User: The target is the protein transport protein SEC23 from Gossypium, and the starting design is a 66-residue minibinder.

Target: MVQPSLISYSFNSPPQPALLDVASISADHILLLDSYFSIVVFHGMTIAQWRNMGYQNQPEHQAFALLLEAPQVDAQIIIRDRFPVPRLVVCDQHGSQVSNFP

Starting design: SSAERREYLKALLKLADKLAEEQEEYLREARKSGGKYGGYTEEQIARAIERNSRIRRLIRRALAAD

The predicted pose of the binder on its target:
Amino acid sequence: MVQPSLISYSFNSPPQPALLDVASISADHILLLDSYFSIVVFHGMTIAQWRNMGYQNQPEHQAFALLLEAPQVDAQIIIRDRFPVPRLVVCDQHGSQVSNFP
Amino acid sequence: SSAERREYLKALLKLADKLAEEQEEYLREARKSGGKYGGYTEEQIARAIERNSRIRRLIRRALAAD
Repeated sequence: MVQPSLISYSFNSPPQPALLDVASISADHILLLDSYFSIVVFHGMTIAQWRNMGYQNQPEHQAFALLLEAPQVDAQIIIRDRFPVPRLVVCDQHGSQVSNFP
Repeated sequence: SSAERREYLKALLKLADKLAEEQEEYLREARKSGGKYGGYTEEQIARAIERNSRIRRLIRRALAAD
């Protein structure tokens, strides 16, 4: 219950609770939304574009691969400790589901 | 920019609204089914609804401030 509802991830800072201001919200940010039933990893538009282009699979873009991984690791920690087990959903700013776990 | 932030917040609100619809459906089904649905009790569902309602209020306030 003390888990923050929204956490923002970016290249230039550690994960932090989202304040819904310009610094926390950008197309190159990822949000981790804890809606109790569902843990949602929400990719900003730039993140989604880079992911679709496969940048995370290129050795020169290791920082991007790490940025994509960080909210997944944190989501798994929440899921591990919660009963009933929440659903993990990954989606993006266009509303496309990246990874559906029915 | 302010426009990018606004579009981001609208997309986020749309997601939170969809989650709210799902949670309300779970509550209706739990009430029909002896207090549980999808592995969740009515109390757990009500907690999820309240948590998501706080998120939606924050997003709406942020959108209104623009």

How does the binder sit?

Advisor: Every structure and outcome here is a computed prediction, with no laboratory measurement behind it. The binder has two helices joined by a loop. On helix 1, Y8, L12 and L15 cover target L31, V40 and F42, while E22 forms a salt bridge with target R87. Binder Y26, loop residue Y40 and helix 2 residue A48 gather around target F37.

User: Describe the change in predicted affinity from Y8F, A16V and R51K.

Advisor: Predicted affinity rises, and this variant becomes the baseline, the design to beat. Without its hydroxyl, binder F8 loses target S26 but stays against I25, L31 and F42. Binder V16 newly grazes target L33, and K51 keeps the salt bridge to target D34 while shedding arginine's other contacts. A more hydrophobic helix 1 may help, but no substitution is isolated.

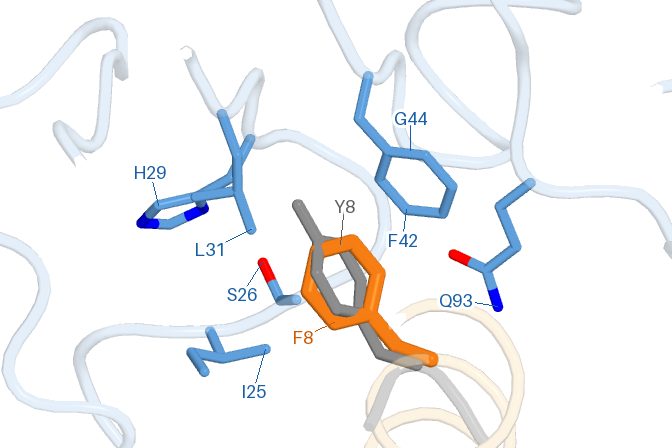
Y8F, with the old side chain gray, the new one orange, and target residues including I25, L31 and F42 blue. Dashes in these pictures mark polar contacts in a single prediction; the text goes by what most predictions agree on, which may be fewer bonds.

User: How do F8M, L9E and A48R affect the thermodynamic favourability of binding?

Advisor: It is predicted to drop sharply, with no reliable placement of the binder. The step removes the ring against target L31 and F42, puts a charge near target L20 and brings a long arginine to target Y36 and F37. Any of these could be responsible.

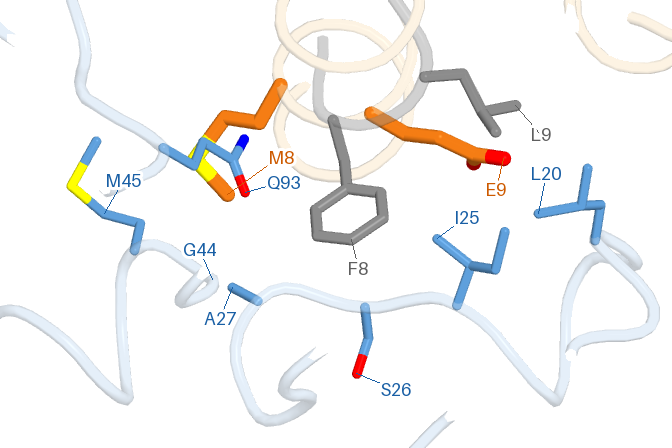
F8M and L9E, overlaid on the baseline pose near target L20, I25 and Q93.

User: Would I55L bind any differently from the baseline?

Advisor: No, predicted binding is essentially the same, so isoleucine stays. Leucine at this helix 2 position keeps the contact with target L33 and loses S5. The two similarly sized hydrophobic side chains seem interchangeable here.

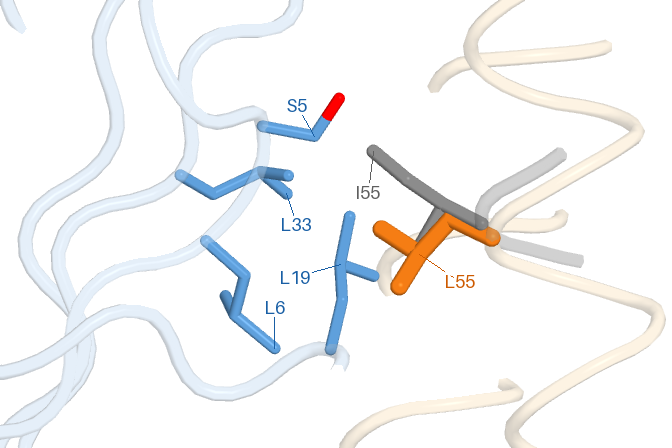
I55L beside target S5, L6, L19 and L33.

User: Gain, loss or no change from E7D, G38K and I55L?

Advisor: A predicted gain, and all three carry forward. Where binder E7 only brushes target Q93, the shorter D7 hydrogen-bonds to both Q93 and H94. In the loop, K38 makes a faint new contact with target P84, while L55 lightly touches target L6, L19 and L33. Since I55L alone changes little, the other two are likelier contributors.

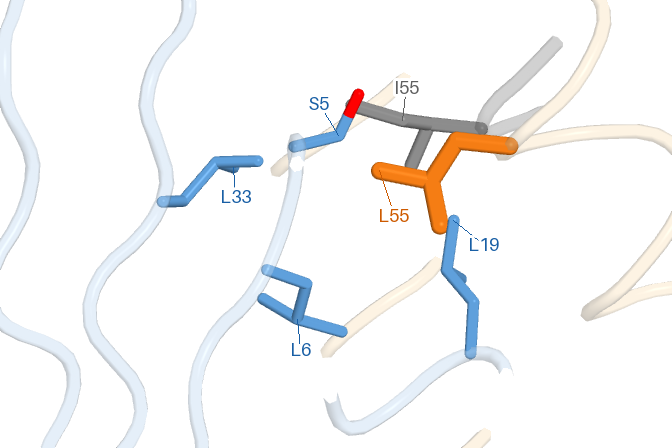
I55L in this combination, with target S5, L6, L19 and L33.

User: Should Y40F and L55I go into the affinity-maturation round?

Advisor: No; they seem to undermine predicted binding. Binder F40 still lies against target Y36, F37 and P84, but lacks tyrosine's hydrogen bond to the Y36 backbone. Binder I55 trades leucine's light contacts for target S5. Given the earlier tolerance at position 55, the missing hydroxyl is the likelier cause.

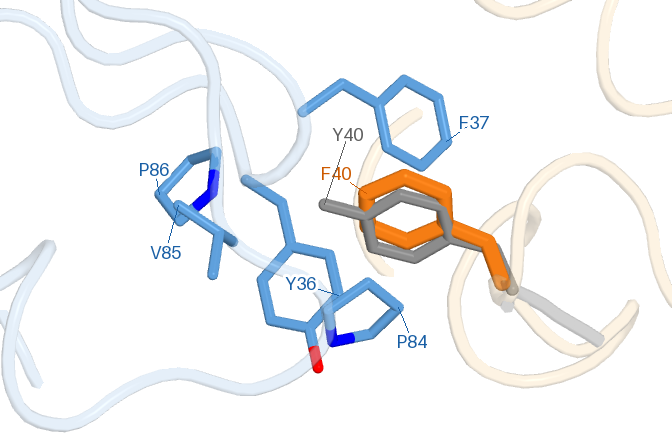
Y40F beside target Y36, F37 and P84.

User: Would L9P with L12S make the binder better?

Advisor: Probably not; predicted binding is far worse, and no convincing complex emerges. In the baseline, binder L9 rests on target I25, and L12 on target L31 and F42. Proline tends to break helices and serine is too small and polar to replace leucine's packing, so either could undo helix 1's hold.

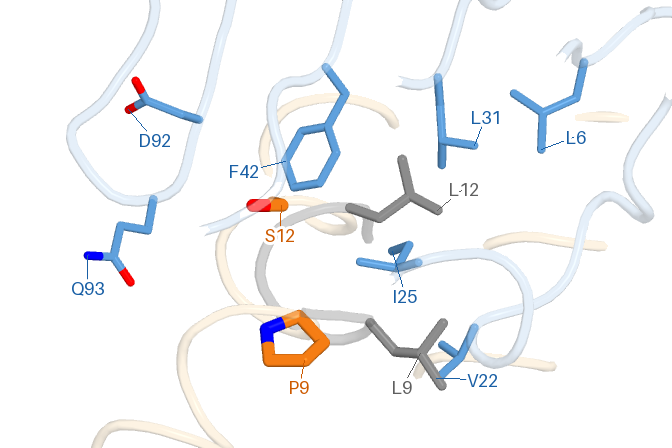
L9P and L12S near target I25, L31 and F42.

User: What happens to predicted affinity with R5A and A48V?

Advisor: Predicted affinity rises, giving a new baseline. Binder A5 gives up arginine's hydrogen bond to the target A23 backbone and sits against target V22 and I25. Binder V48 reaches both target Y36 and F37, where the preceding baseline's alanine meets only Y36. Closer nonpolar fit at either site could explain the gain.

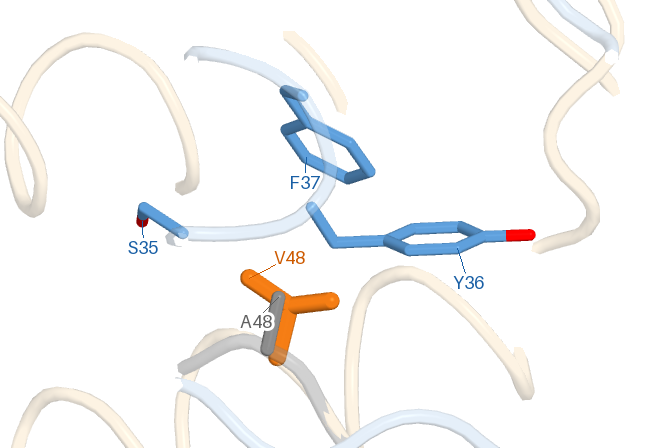
A48V beside target S35, Y36 and F37.

User: How is the favourability of binding affected by D7N and L19A?

Advisor: It goes down steeply in the prediction, leaving the binder's position uncertain. Binder D7 only skims target Q93 in this baseline, whereas L19, midway along helix 1, presses against target F101. Alanine may leave a hydrophobic gap there, though losing the charge at position 7 could also matter.

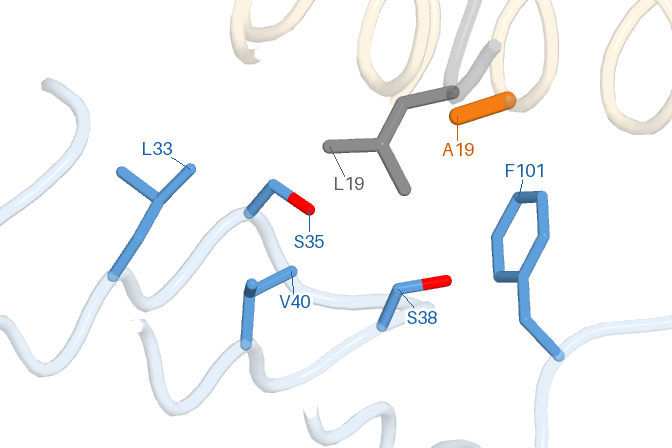
L19A among target L33, V40 and F101.

User: Would E22Y leave the binder holding the target any differently?

Advisor: Yes, it is predicted to bind much more weakly, with no dependable pose. Binder E22 pairs with target R87 and hydrogen-bonds to target S38. Tyrosine cannot supply the negative charge, and its ring may be too bulky for this polar site.

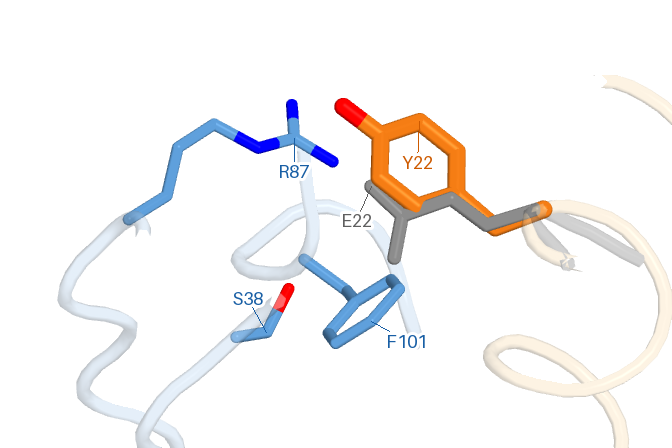
E22Y, overlaid on the baseline pose near target S38, R87 and F101.

User: Is K14H a gain, a loss or no change?

Advisor: A gain in predicted binding, and it joins the baseline. Binder K14 has no lasting target contact, but H14 lies against target Q97 and V98 and hydrogen-bonds to the V98 backbone. The compact ring seems to suit this spot by offering both a packing surface and a polar group. Binder D7 also picks up target G95 and S96.

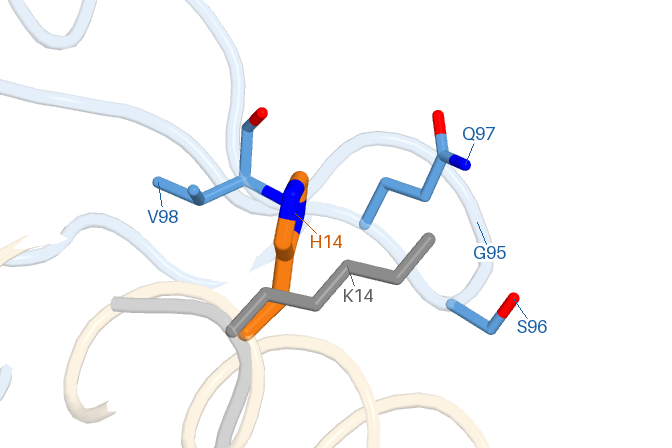
K14H beside target G95, S96, Q97 and V98.

User: Do L12H, K38R and G39E belong in the maturation round?

Advisor: No; they are predicted to undermine binding severely, and the binder cannot be placed with confidence. Histidine puts a polar ring where binder L12 meets target L31 and F42. Loop residues K38 and G39 only graze target P84, which makes position 12 the main suspect, although replacing glycine could also strain the loop.

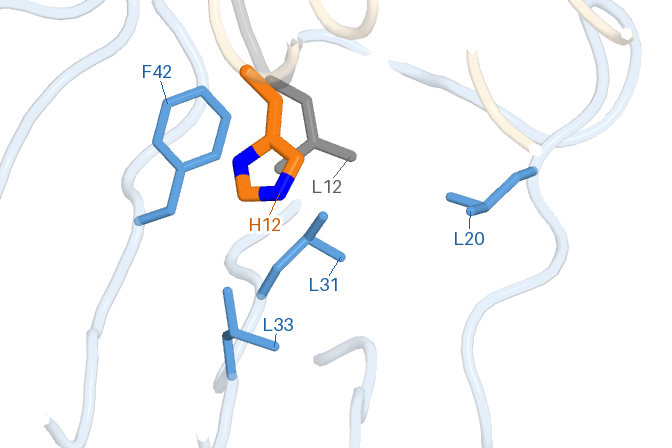
L12H, overlaid on the baseline pose near target L31, L33 and F42.

User: Would L19I and I45M improve the binder?

Advisor: Probably not; modelled binding looks worse. Binder I19 keeps target F101 but exchanges V40 for S35, and binder Q23 loses its hydrogen bond to that serine. On helix 2, M45 touches target F37 as isoleucine does. The altered branching at position 19 may fit less well, but the two effects are not separated.

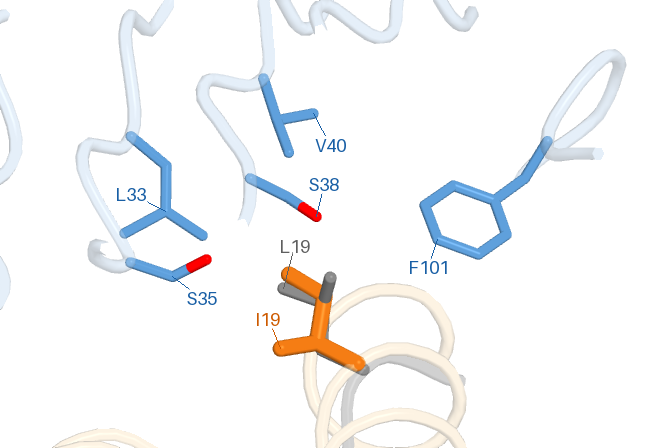
L19I among target S35, V40 and F101.

User: Describe the effect of E22D on predicted affinity.

Advisor: Predicted affinity falls. Binder D22 retains the salt bridge to target R87 and touches F101, but loses the hydrogen bond to target S38. Charge alone seems insufficient: glutamate's extra carbon probably lets it reach both polar partners.

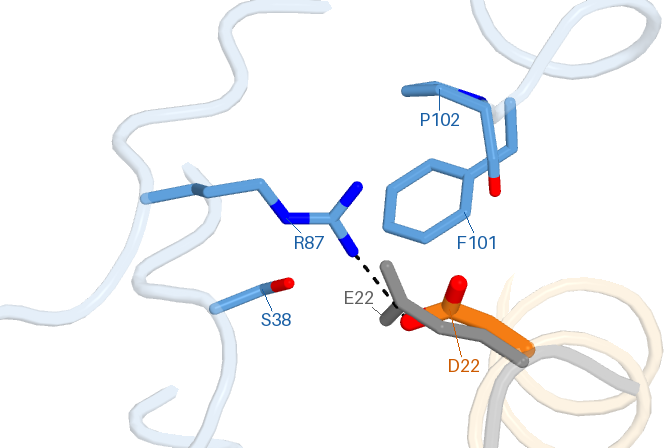
E22D beside target S38, R87 and F101.

User: What does A5W do to the thermodynamic favourability of binding?

Advisor: Computed favourability drops a long way, and no trustworthy arrangement remains. Binder A5 fits against target V22 and I25, where a broad, rigid ring may clash. Earlier designs accommodate a long but flexible arginine here, so shape may matter more than length.

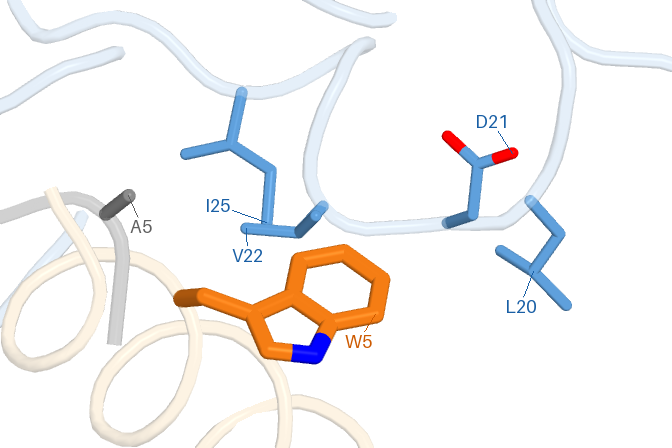
A5W near target L20, D21, V22 and I25.

User: Would Q23M bind differently from the baseline?

Advisor: Yes, more weakly, by prediction. Methionine preserves binder Q23's contact with target F37 but loses its hydrogen bond to target S35. The neighbouring bond from binder E22 to target S38 disappears too, suggesting that the amide helps hold this polar stretch in place.

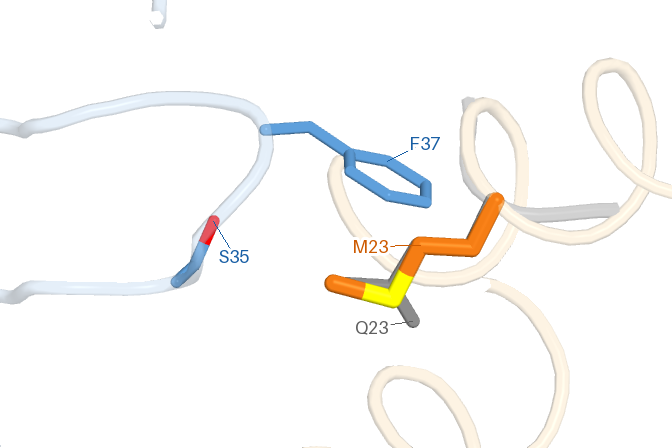
Q23M beside target S35 and F37.

User: Gain, loss or no change from L58F?

Advisor: A large predicted loss. On helix 2, L58 hardly reaches target L20, while F58 makes fuller contact. Elsewhere, binder D7 shifts from target G95 and S96 to Q93 and H94, and binder K10 loses target S96. These contacts do not readily explain so large a drop.

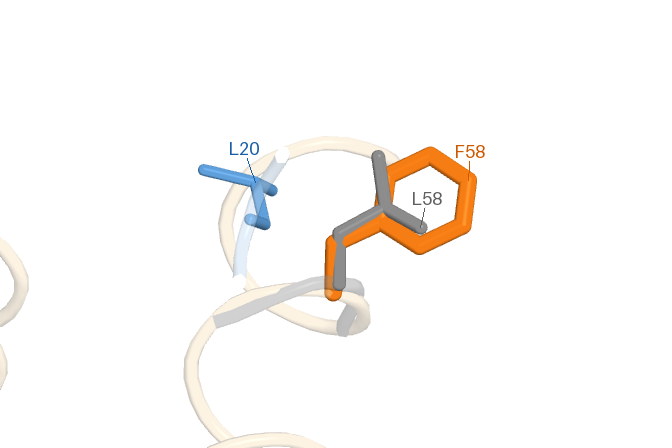
L58F beside target L20.

User: Should Y40W go forward into maturation?

Advisor: No; it is expected to weaken binding. Tryptophan keeps the loop tyrosine's contacts with target F37 and P84 and adds Y36 and R82, but distant binder D7 loses target G95 and S96. The larger ring may shift how the binder sits, so extra local contact need not help.

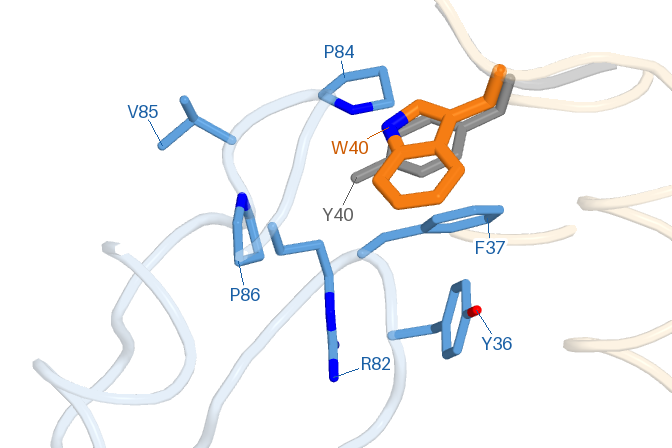
Y40W among target Y36, F37, R82 and P84.

User: Would L9V, E22Q and Y40M make a better binder?

Advisor: Probably not; the prediction is far worse, with no well-defined binding mode. Valine shortens the side chain facing target I25, glutamine removes the charge paired with target R87, and methionine replaces the ring against target F37 and P84. Each could contribute, and this step cannot distinguish them.

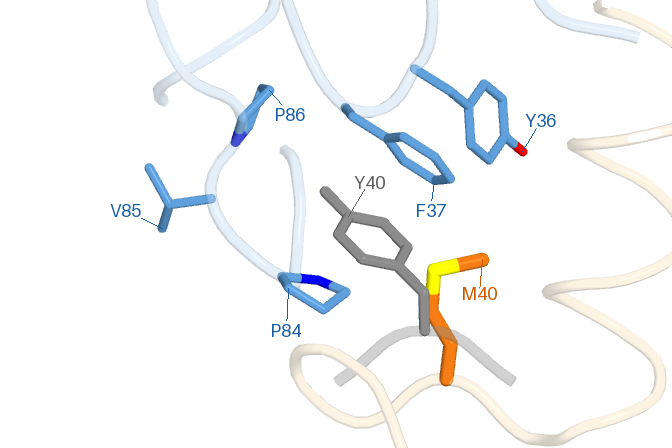
Y40M, overlaid on the baseline pose near target Y36, F37 and P84.

User: How does predicted affinity change with L19F?

Advisor: Predicted affinity falls sharply. Binder F19 keeps leucine's contacts with target V40 and F101 and adds L33 and S38. However, binder L15 loses target V40, and binder E22 and Q23 lose their hydrogen bonds to target S38 and S35. The ring appears to make room at its neighbours' expense.

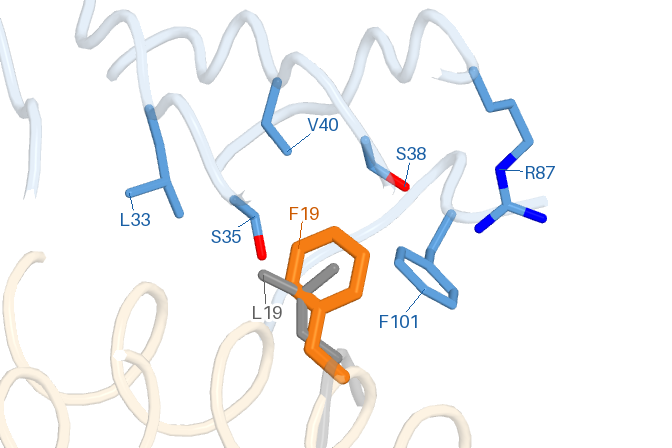
L19F among target L33, S38, V40 and F101.

User: Which design is best overall?

Advisor: The baseline reached with K14H, whose predicted binding is far better than the starting design's and whose interface is confidently modelled. It carries R5A, E7D, Y8F, K14H, A16V, G38K, A48V, R51K and I55L.

Final design: SSAEARDFLKALLHLVDKLAEEQEEYLREARKSGGKYKGYTEEQIARVIEKNSRLRRLIRRALAAD

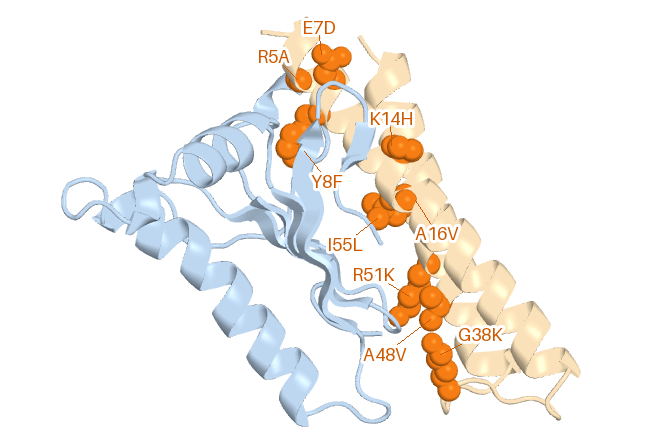
The whole final complex, with the target pale blue, the binder pale orange and side chains that differ from the start as orange spheres.

User: What does this target want from a binder?

Advisor: The predictions favour a hydrophobic face on helix 1, with F8, L9, L12, L15 and L19 covering target I25, L31, V40, F42 and F101. Beside it, they favour well-fitted polar groups: glutamate at 22 for target R87 and S38, glutamine at 23 for target S35, and histidine at 14 for the target V98 backbone. Around target F37, they favour binder Y40 and V48, and near target V22 a small A5, though A5 and V48 are supported only as a pair. Position 55 accepts leucine or isoleucine.

They argue against large aromatic rings at binder positions 5, 19 and 58, tryptophan at 40, and shortening E22 or removing Q23's amide. Combined substitutions also warn, less directly, against polar residues at 9 and 12, proline in helix 1 and trimming L19. Added bulk is disfavoured where it costs contacts the binder already makes.